Packing a Small Binder Against a Lysine-Rich Helical Surface

A protein surface crowded with lysine and arginine poses an awkward problem for a binder. Acidic side chains can pair with all that positive charge, but such pairs are exposed to water and often add little on their own. Greasy side chains can gain more from burial, yet here the greasy patches are small and lie between long charged chains. A binder has to fit its nonpolar groups onto those patches, offer negative charge around them, and avoid burying a charge that has no partner.

The target is the small EDRK-rich factor-like N-terminal domain-containing protein from Flavilitoribacter nigricans, which is mostly helical at the site considered here. The binder is a minibinder of 93 residues. Every complex described below was modelled, and every outcome is a prediction made from such models, not a laboratory measurement.

Target sequence: MAASAQTATPKVADRQVNQQKRIIKGAKDGEVSKKEAVRLERQQKRINRSKKRAKADGEVTKKERAKLHARQNKASRNIKRAKKNNN
Starting binder sequence: MKEEAKKFREIALAILEDNKKDLREEDLDYDYGGLPPVYRLPFLFLLEEVKEDEEKQKKLLEIADKYIKKLKKNPSVEIGKEFIDELIEFLKQ

Predicted structure:
Amino acid sequence: MAASAQTATPKVADRQVNQQKRIIKGAKDGEVSKKEAVRLERQQKRINRSKKRAKADGEVTKKERAKLHARQNKASRNIKRAKKNNN
Amino acid sequence: MKEEAKKFREIALAILEDNKKDLREEDLDYDYGGLPPVYRLPFLFLLEEVKEDEEKQKKLLEIADKYIKKLKKNPSVEIGKEFIDELIEFLKQ
Repeated sequence: MAASAQTATPKVADRQVNQQKRIIKGAKDGEVSKKEAVRLERQQKRINRSKKRAKADGEVTKKERAKLHARQNKASRNIKRAKKNNN
Repeated sequence: MKEEAKKFREIALAILEDNKKDLREEDLDYDYGGLPPVYRLPFLFLLEEVKEDEEKQKKLLEIADKYIKKLKKNPSVEIGKEFIDELIEFLKQ
């Protein structure tokens, strides 16, 4: 169970949220035009399609993802305790 | 302000119209609950437009809830375009 494979999916989702916030801020500041917003949305759509196809190839389901998240959280706690003493 | 809200409306409209041209079932076949990603950016622009109008905020969220449920049952392009059309109609208010 590779933490990188599971965290890559959540990190991609976080990156998209940050990108959407940047697009909205850019529109408020006058830096992102209507045409640019459409182009950025098309790029987001392409990214989402690529993510979905990659997940299908990797055979990751919703149920398996939930299990992987639970295991990832447990592993993270165990690693944290092994690296640092309790105060 | 009014000018900022008009800009957000125009951007949301442009995104929605463009998405309608190339909407595919893979954009709508969603593993999790919630809004499919193809709608998120235009929806966020609409929320910013009506952020000071509680009644319009409630209406917008009701539209989203309706279509999230419909798309979970049947993630068809027809329903996906229907959602786009309702968001565009919301803009006319």

In the starting model, two binder helices and the loop between them lay against the target. From helix 1, Phe8 and Ile15 packed on the target, and from helix 2 Leu41, Leu44 and Phe45 did so around the target's Ile23 and Ile24. Acidic residues, mostly in the loop, faced the target's Arg42, Arg49 and Lys52. This was the first parent sequence. Each variant was compared with the parent sequence of its moment and replaced it only if predicted to be better.

The first variant carried E4A+G33P, and the pair was predicted to be harmless, with no real change in binding. Glu4, on helix 1, had only brushed the target's Lys28, and Ala4 made no lasting contact. Gly33, in the loop, touched nothing on the target, and neither did Pro33. Mutations at positions this far from the target had little to disturb. The parent sequence was kept.

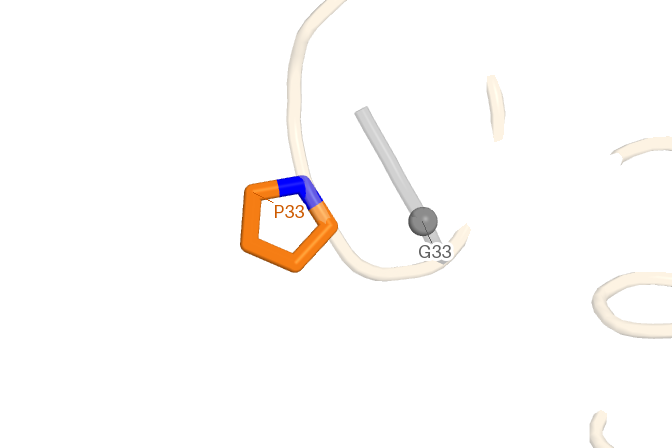
Close-up of G33P, with the old side chain in gray and the new one in orange; target residues would be blue, but none is close enough to be drawn. Only one of the repeated predictions is pictured each time, with dashes for its possible hydrogen bonds; the text follows the consensus of the predictions, so the two can differ.

The next variant combined I15K+E26Q, and it was a far poorer predicted binder. In the parent sequence, Ile15 on helix 1 packed on the target's Ala37, Val38 and Glu41, while the loop residue Glu26 formed salt bridges with the target's Arg49 and Arg53. The variant gave no reliable model of the complex, so its new contacts cannot be read. Placing a charged lysine against a largely nonpolar patch probably did harm, but Glu26 lost its negative charge at the same time, and this variant cannot separate the two. The parent sequence stayed.

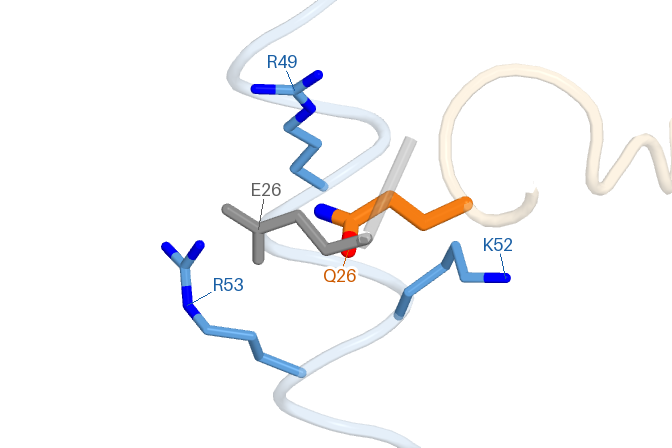
Close-up of E26Q, with the target's Arg49, Lys52 and Arg53.

K7Q+D29N came next, and binding was predicted to be essentially unchanged. The side chain of Lys7, on helix 1, had hydrogen-bonded to the backbone of the target's Ala27; Gln7 only came near that residue. In the loop, Asp29 had both a backbone hydrogen bond and a salt bridge to the target's Lys52, and Asn29 kept only the backbone hydrogen bond. The binder's Asp27 also lost its packing on the target's Lys45. These polar contacts probably contributed little, as exposed ones often do. The parent sequence was unchanged.

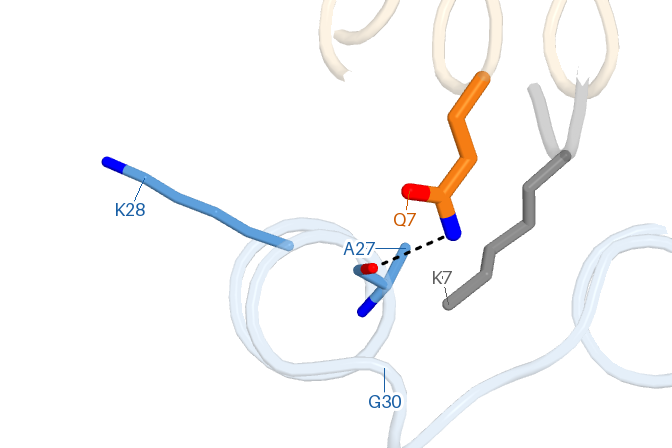
Close-up of K7Q, with the target's Ala27, Lys28 and Gly30.

In the variant P37D+E49F, the modelled interface improved. Pro37, at the start of helix 2, had packed on the target's Asn48. Asp37 kept that packing and added a backbone hydrogen bond to Asn48 and a salt bridge with the target's Lys51. Position 49 had no lasting contact with the target either before or after. The new negative charge beside a lysine is a likely source of the gain, though the mutations were not tested apart. Both were carried forward, giving a new parent sequence.

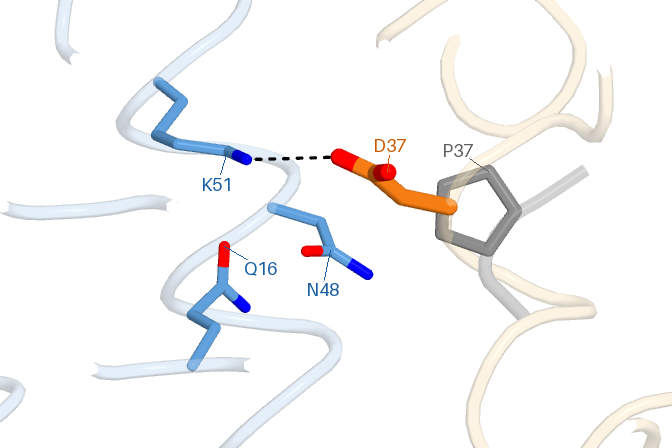
Close-up of P37D, with the target's Gln16, Asn48 and Lys51.

I15K returned in the variant I15K+R40Y, which was predicted to be severely harmful. Ile15 still packed on the target's Ala37, Val38 and Glu41. Arg40, on helix 2, packed on the target's Gln20 and lay near the like charge of its Lys51. Again the model of the complex was too uncertain for new contacts to be described. I15K was common to two variants with large predicted losses, which makes a lysine at this nonpolar contact the leading suspect, although it was never tried alone. Neither mutation was kept.

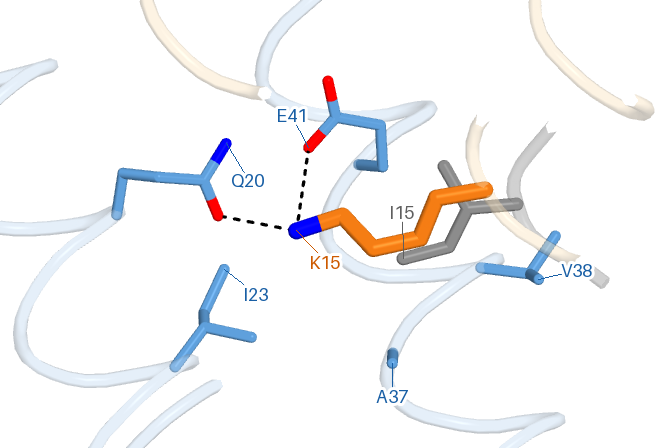
Close-up of I15K, with the target's Gln20, Ile23, Ala37, Val38 and Glu41.

The variant F8S+L44A was predicted to weaken binding. Phe8, on helix 1, had packed on the target's Ile24, Ala27 and Lys28, whereas Ser8 made no lasting contact. Leu44, on helix 2, had packed on the target's Gln20 and Ile24; the shorter Ala44 reached only Ile24. The binder's Ile11 also lost its packing on Ala27. Both mutations shrank a nonpolar side chain, and the lost packing is a reasonable explanation, but their shares cannot be divided. The parent sequence was retained.

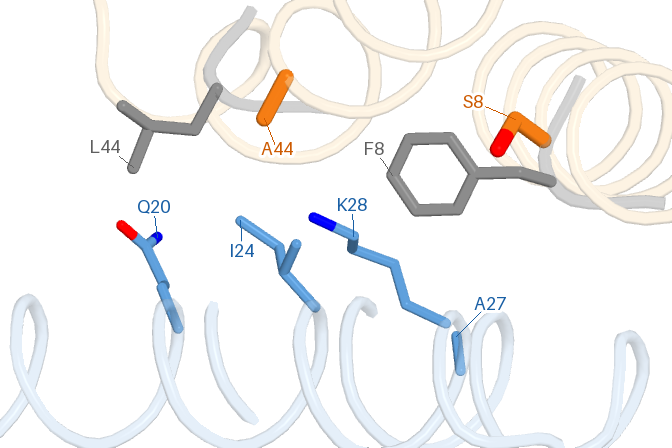
Close-up of F8S and L44A, with the target's Gln20, Ile24, Ala27 and Lys28.

Two neighbors on helix 2 changed in L44Y+F45N, a far poorer predicted binder. Tyr44 left Gln20 and Ile24 and packed instead on the target's Thr9, Val17 and Lys21, with a hydrogen bond to Lys21. Phe45 had packed on the target's Ile23, Ile24 and Ala27; Asn45 kept only Ile24. Elsewhere, the binder's Phe8 lost its packing on Ala27 and Asp37 its salt bridge with Lys51. The new contacts of Tyr44 evidently did not make up for these losses. A small polar asparagine is a poor substitute for a large aromatic ring on a nonpolar patch, though the larger Tyr44 may have contributed. The parent sequence stood.

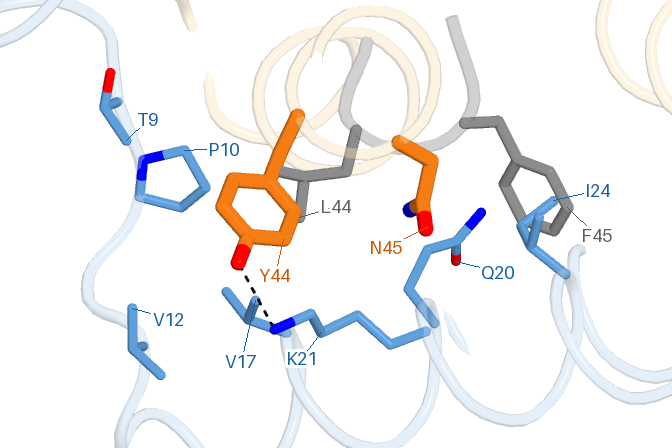
Close-up of L44Y and F45N, the old binder laid onto the new pose, with the target's Thr9, Pro10, Val12, Val17, Gln20, Lys21 and Ile24.

With F8E+E26S, the modelled interface deteriorated. Glu8 came near the target's Lys28 but made no firm contact, and the packing of Phe8 on Ile24 and Ala27 was gone. At position 26, Ser26 gained a backbone hydrogen bond to the target's Lys52 and packed on it, but the salt bridge of Glu26 with Arg53 and its packing on Arg49 disappeared. A negative charge near a lysine apparently did not replace the nonpolar surface of Phe8, though the change at position 26 may share the blame. Neither mutation was adopted.

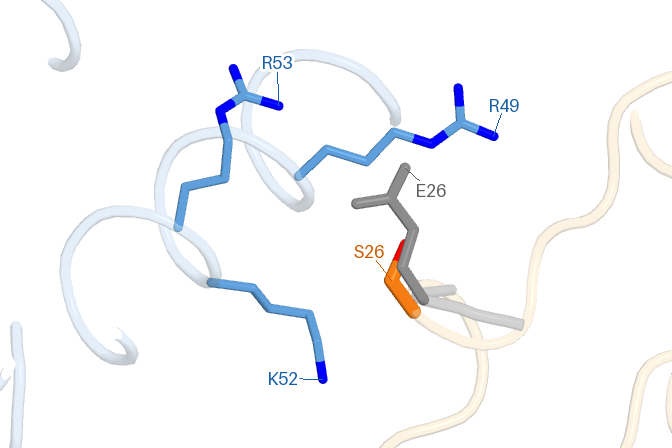
Close-up of E26S, with the target's Arg49, Lys52 and Arg53.

The variant D29P+F45R was a poorer predicted binder. Asp29 by now only grazed the target's Lys52, and Pro29 made no lasting contact. Arg45 still packed on the target's Ile24 and gained a salt bridge with its Glu41, but lost Ile23 and Ala27. The backbones of the binder's Glu26 and Leu28 gained hydrogen bonds to Lys52, while Phe8, Ile15 and Leu44 each lost some packing. The new polar contacts did not offset the loss, perhaps because a charged chain suits this nonpolar patch less well than phenylalanine. The parent sequence remained in place.

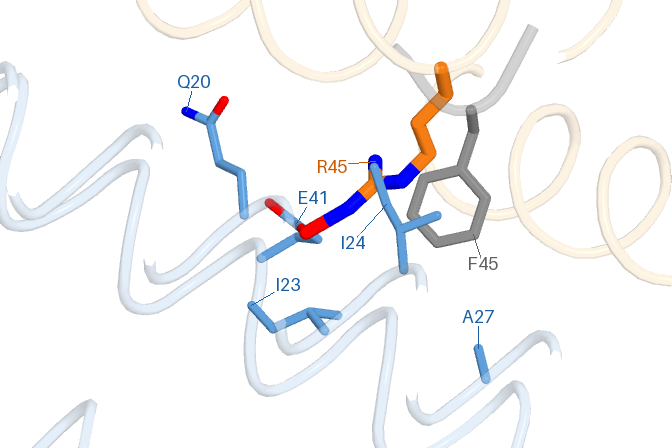
Close-up of F45R, with the target's Gln20, Ile23, Ile24, Ala27 and Glu41.

I15V+D37L was predicted to be harmful. Val15 packed on the same target residues as Ile15 had: Ala37, Val38 and Glu41. Leu37 packed on the target's Gln44 and Asn48, but the backbone hydrogen bond to Asn48 and the salt bridge with Lys51 were lost. The whole binder also shifted on the target, and Ile11 and Asp18 each gave up a contact. Since position 15 kept its contacts, the lost negative charge at position 37 is the likelier cause, but the shift leaves this uncertain. The parent sequence did not change.

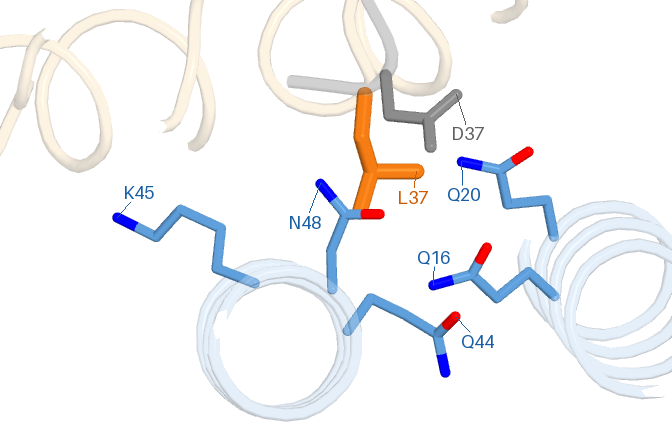
Close-up of D37L, the old binder laid onto the new pose, with the target's Gln16, Gln20, Gln44, Lys45 and Asn48.

Position 37 changed again in D37S+E48Y, which was predicted to weaken binding. Ser37 kept a hydrogen bond to the target's Asn48 but could not form a salt bridge with Lys51. Glu48, on helix 2, had packed on the target's Ile24 and Lys28 and paired with the charge of Lys28; Tyr48 kept only the packing on Ile24. Each mutation removed a negative charge facing a target lysine, which fits the loss without showing which mattered more. Both were set aside.

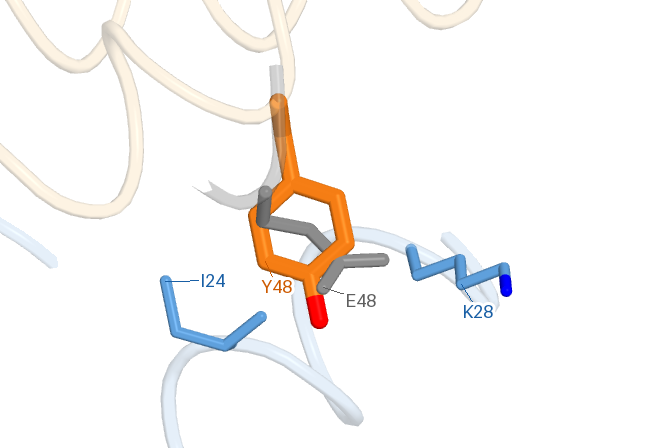
Close-up of E48Y, with the target's Ile24 and Lys28.

The two loop mutations R24L+D29N left predicted binding about where it was. Arg24 had packed on the target's Arg49 despite sitting near the like charges of Arg49 and Arg53. Leu24 still packed on Arg49. Asn29, like Asp29, only skimmed Lys52. Removing the crowded positive charge at position 24 might have been expected to help, but no gain was predicted, so that repulsion was probably weak. The parent sequence was kept.

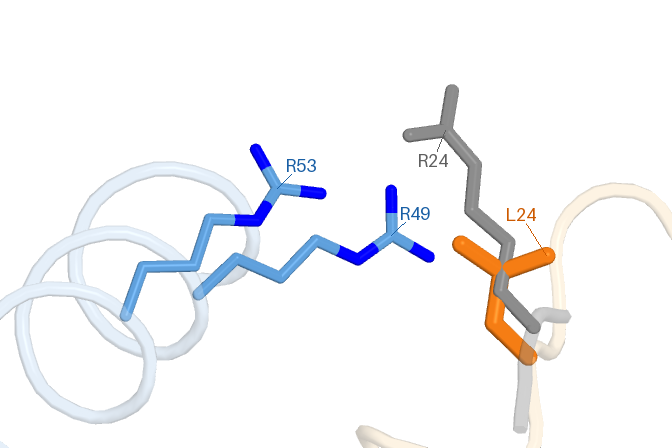
Close-up of R24L, with the target's Arg49 and Arg53.

D27N+F45L was predicted to be strongly harmful. In the loop, Asp27 had formed a salt bridge with the target's Arg49, while Asn27 only came close to Lys52. Leu45 packed on the target's Ile24 but no longer on Ile23 or Ala27. The binder's Asp18 and Asn19 gained contacts with Lys45, and Asp22 lost its backbone hydrogen bond to Arg49. Leucine is nonpolar too, so the smaller side chain, rather than polarity, may explain the lost packing; the missing charge at position 27 is a second possible cause. Neither mutation went forward.

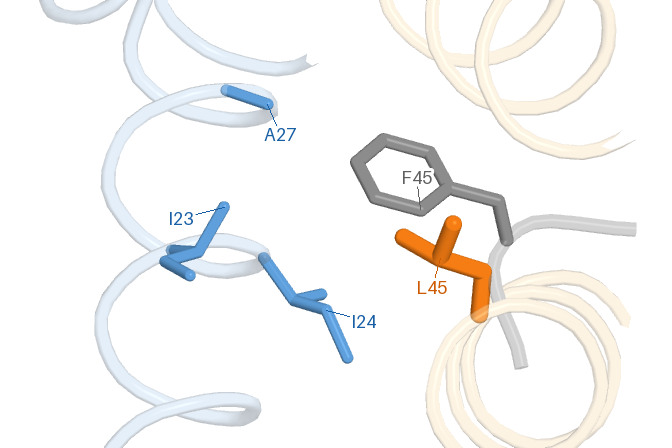
Close-up of F45L, with the target's Ile23, Ile24 and Ala27.

The variant A14V+L44F was a poorer predicted binder. Val14, on helix 1, packed on the target's Val38 where Ala14 had packed on Lys34. Phe44 kept the target's Ile24 but lost Gln20. The binder's Glu10 gained a salt bridge with Lys34, while Ile11, Ile15 and Asp18 each lost a contact. Both new side chains were bulkier, and the extra size may have disturbed the packing around them, though neither mutation can be singled out. The parent sequence held.

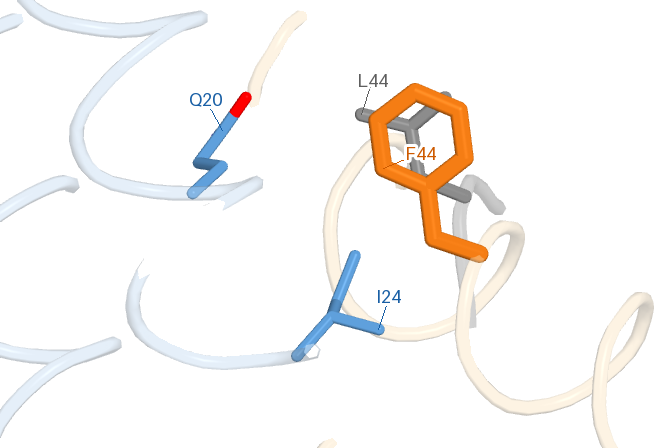
Close-up of L44F, with the target's Gln20 and Ile24.

Position 44 was also part of L44M+V50A, a better predicted binder. Met44 packed on the same target residues as Leu44, Gln20 and Ile24, and position 50 had no lasting contact before or after. Elsewhere, Lys7 regained its side-chain hydrogen bond to the backbone of Ala27, and Arg40 packed on the target's Val17 and hydrogen-bonded to Gln20, while Ile11 lost Ala27. Methionine is flexible and nonpolar, which may suit this spot, but the direct contacts do not explain the gain. Both mutations entered the parent sequence.

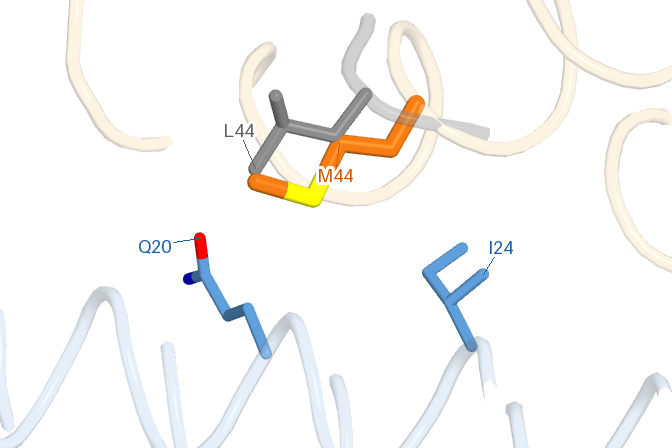
Close-up of L44M, with the target's Gln20 and Ile24.

R24K+L41K proved a far poorer predicted binder. Arg24 had packed on the target's Arg49, and lysine there kept the positive charge. Leu41, on helix 2, had packed on the target's Gln20, Ile23, Ile24 and Glu41. No dependable model of the complex emerged, so the new contacts are unknown. Putting a charge among those isoleucines is the more likely cause, since position 24 had tolerated a larger change in character. The parent sequence was unaltered.

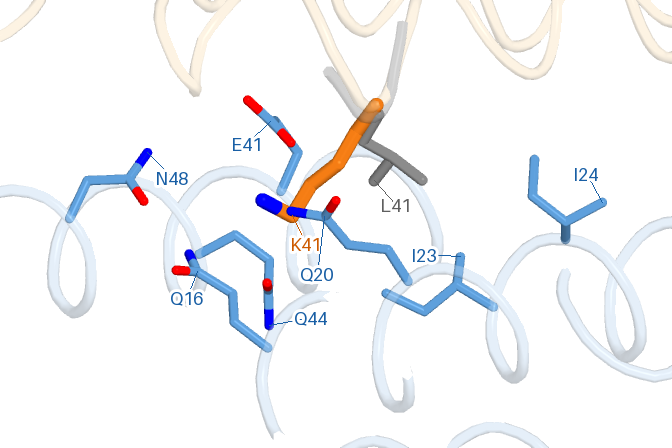
Close-up of L41K, the variant laid onto the earlier design's pose, with the target's Gln16, Gln20, Ile23, Ile24, Glu41, Gln44 and Asn48.

In L23F+D27H, both mutations lay in the loop, and together they were predicted to strengthen binding. Position 23 had no lasting contact with the target before or after. Asp27 gave up its salt bridge with the target's Arg49, and His27 packed on Lys45 instead. Asp22 also lost its contacts with Arg49, and Asn19 its packing on Glu41, while the binder's Asp31 and Tyr32 now packed on the target's Ala13. The contacts show losses as well as gains and do not clearly explain the improvement. Both mutations were carried forward.

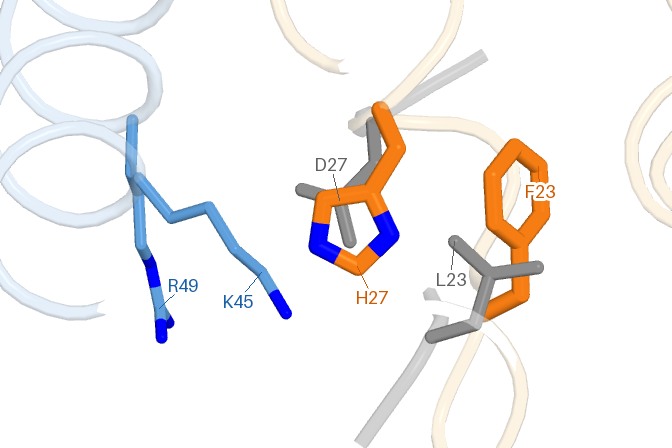
Close-up of L23F and D27H, with the target's Lys45 and Arg49.

That variant was the best overall. It joined P37D, E49F, L44M, V50A, L23F and D27H, and was predicted to bind far better than the starting sequence.

Final binder sequence: MKEEAKKFREIALAILEDNKKDFREEHLDYDYGGLPDVYRLPFMFLLEFAKEDEEKQKKLLEIADKYIKKLKKNPSVEIGKEFIDELIEFLKQ

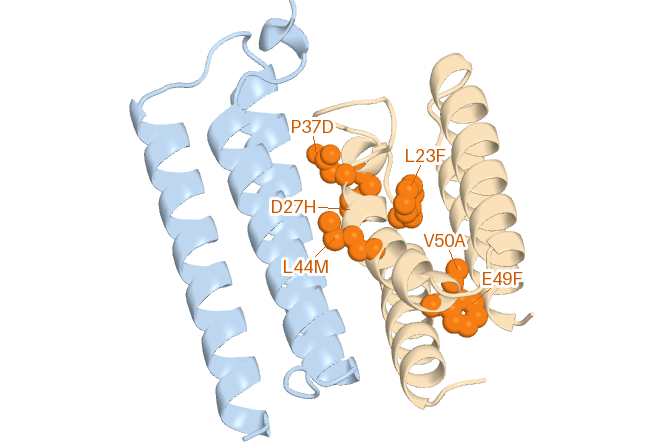
The whole final complex, with the target in pale blue, the binder in pale orange, and the side chains that differ from the start shown as orange spheres.

Taken together, the predictions favor a binder that covers the target's small nonpolar patches first and then surrounds them with negative charge. Phe8, Leu41, Met44 and Phe45 meet the patch around the target's Ile23, Ile24 and Ala27, and Ile15 covers Val38 nearby. Position 45 appears to want a large aromatic side chain: asparagine, arginine and leucine all appeared in poorer variants, each with a second mutation. Position 44 seems to want a flexible, nonpolar chain of middling size, since methionine came with a gain while alanine, tyrosine and phenylalanine came with losses. Position 8 favors phenylalanine over serine or glutamate, with the same caution about paired mutations.

Around the patches, acidic residues suit the target's lysines and arginines. Aspartate at position 37, facing Lys51, has the best support, because proline, leucine and serine there all belonged to poorer predicted binders. Glu26 and Glu48 may help in the same way, but neither was tested alone. Not every charge mattered: position 29 accepted asparagine, and position 27 ended as histidine in the best design.

Above all, the predictions advise against lysine on the nonpolar patches, at positions 15 and 41, where the largest losses included failures to form a dependable complex at all. Positions 4, 7, 24 and 33 tolerated the milder changes tried there, and so offer freedom more than gain.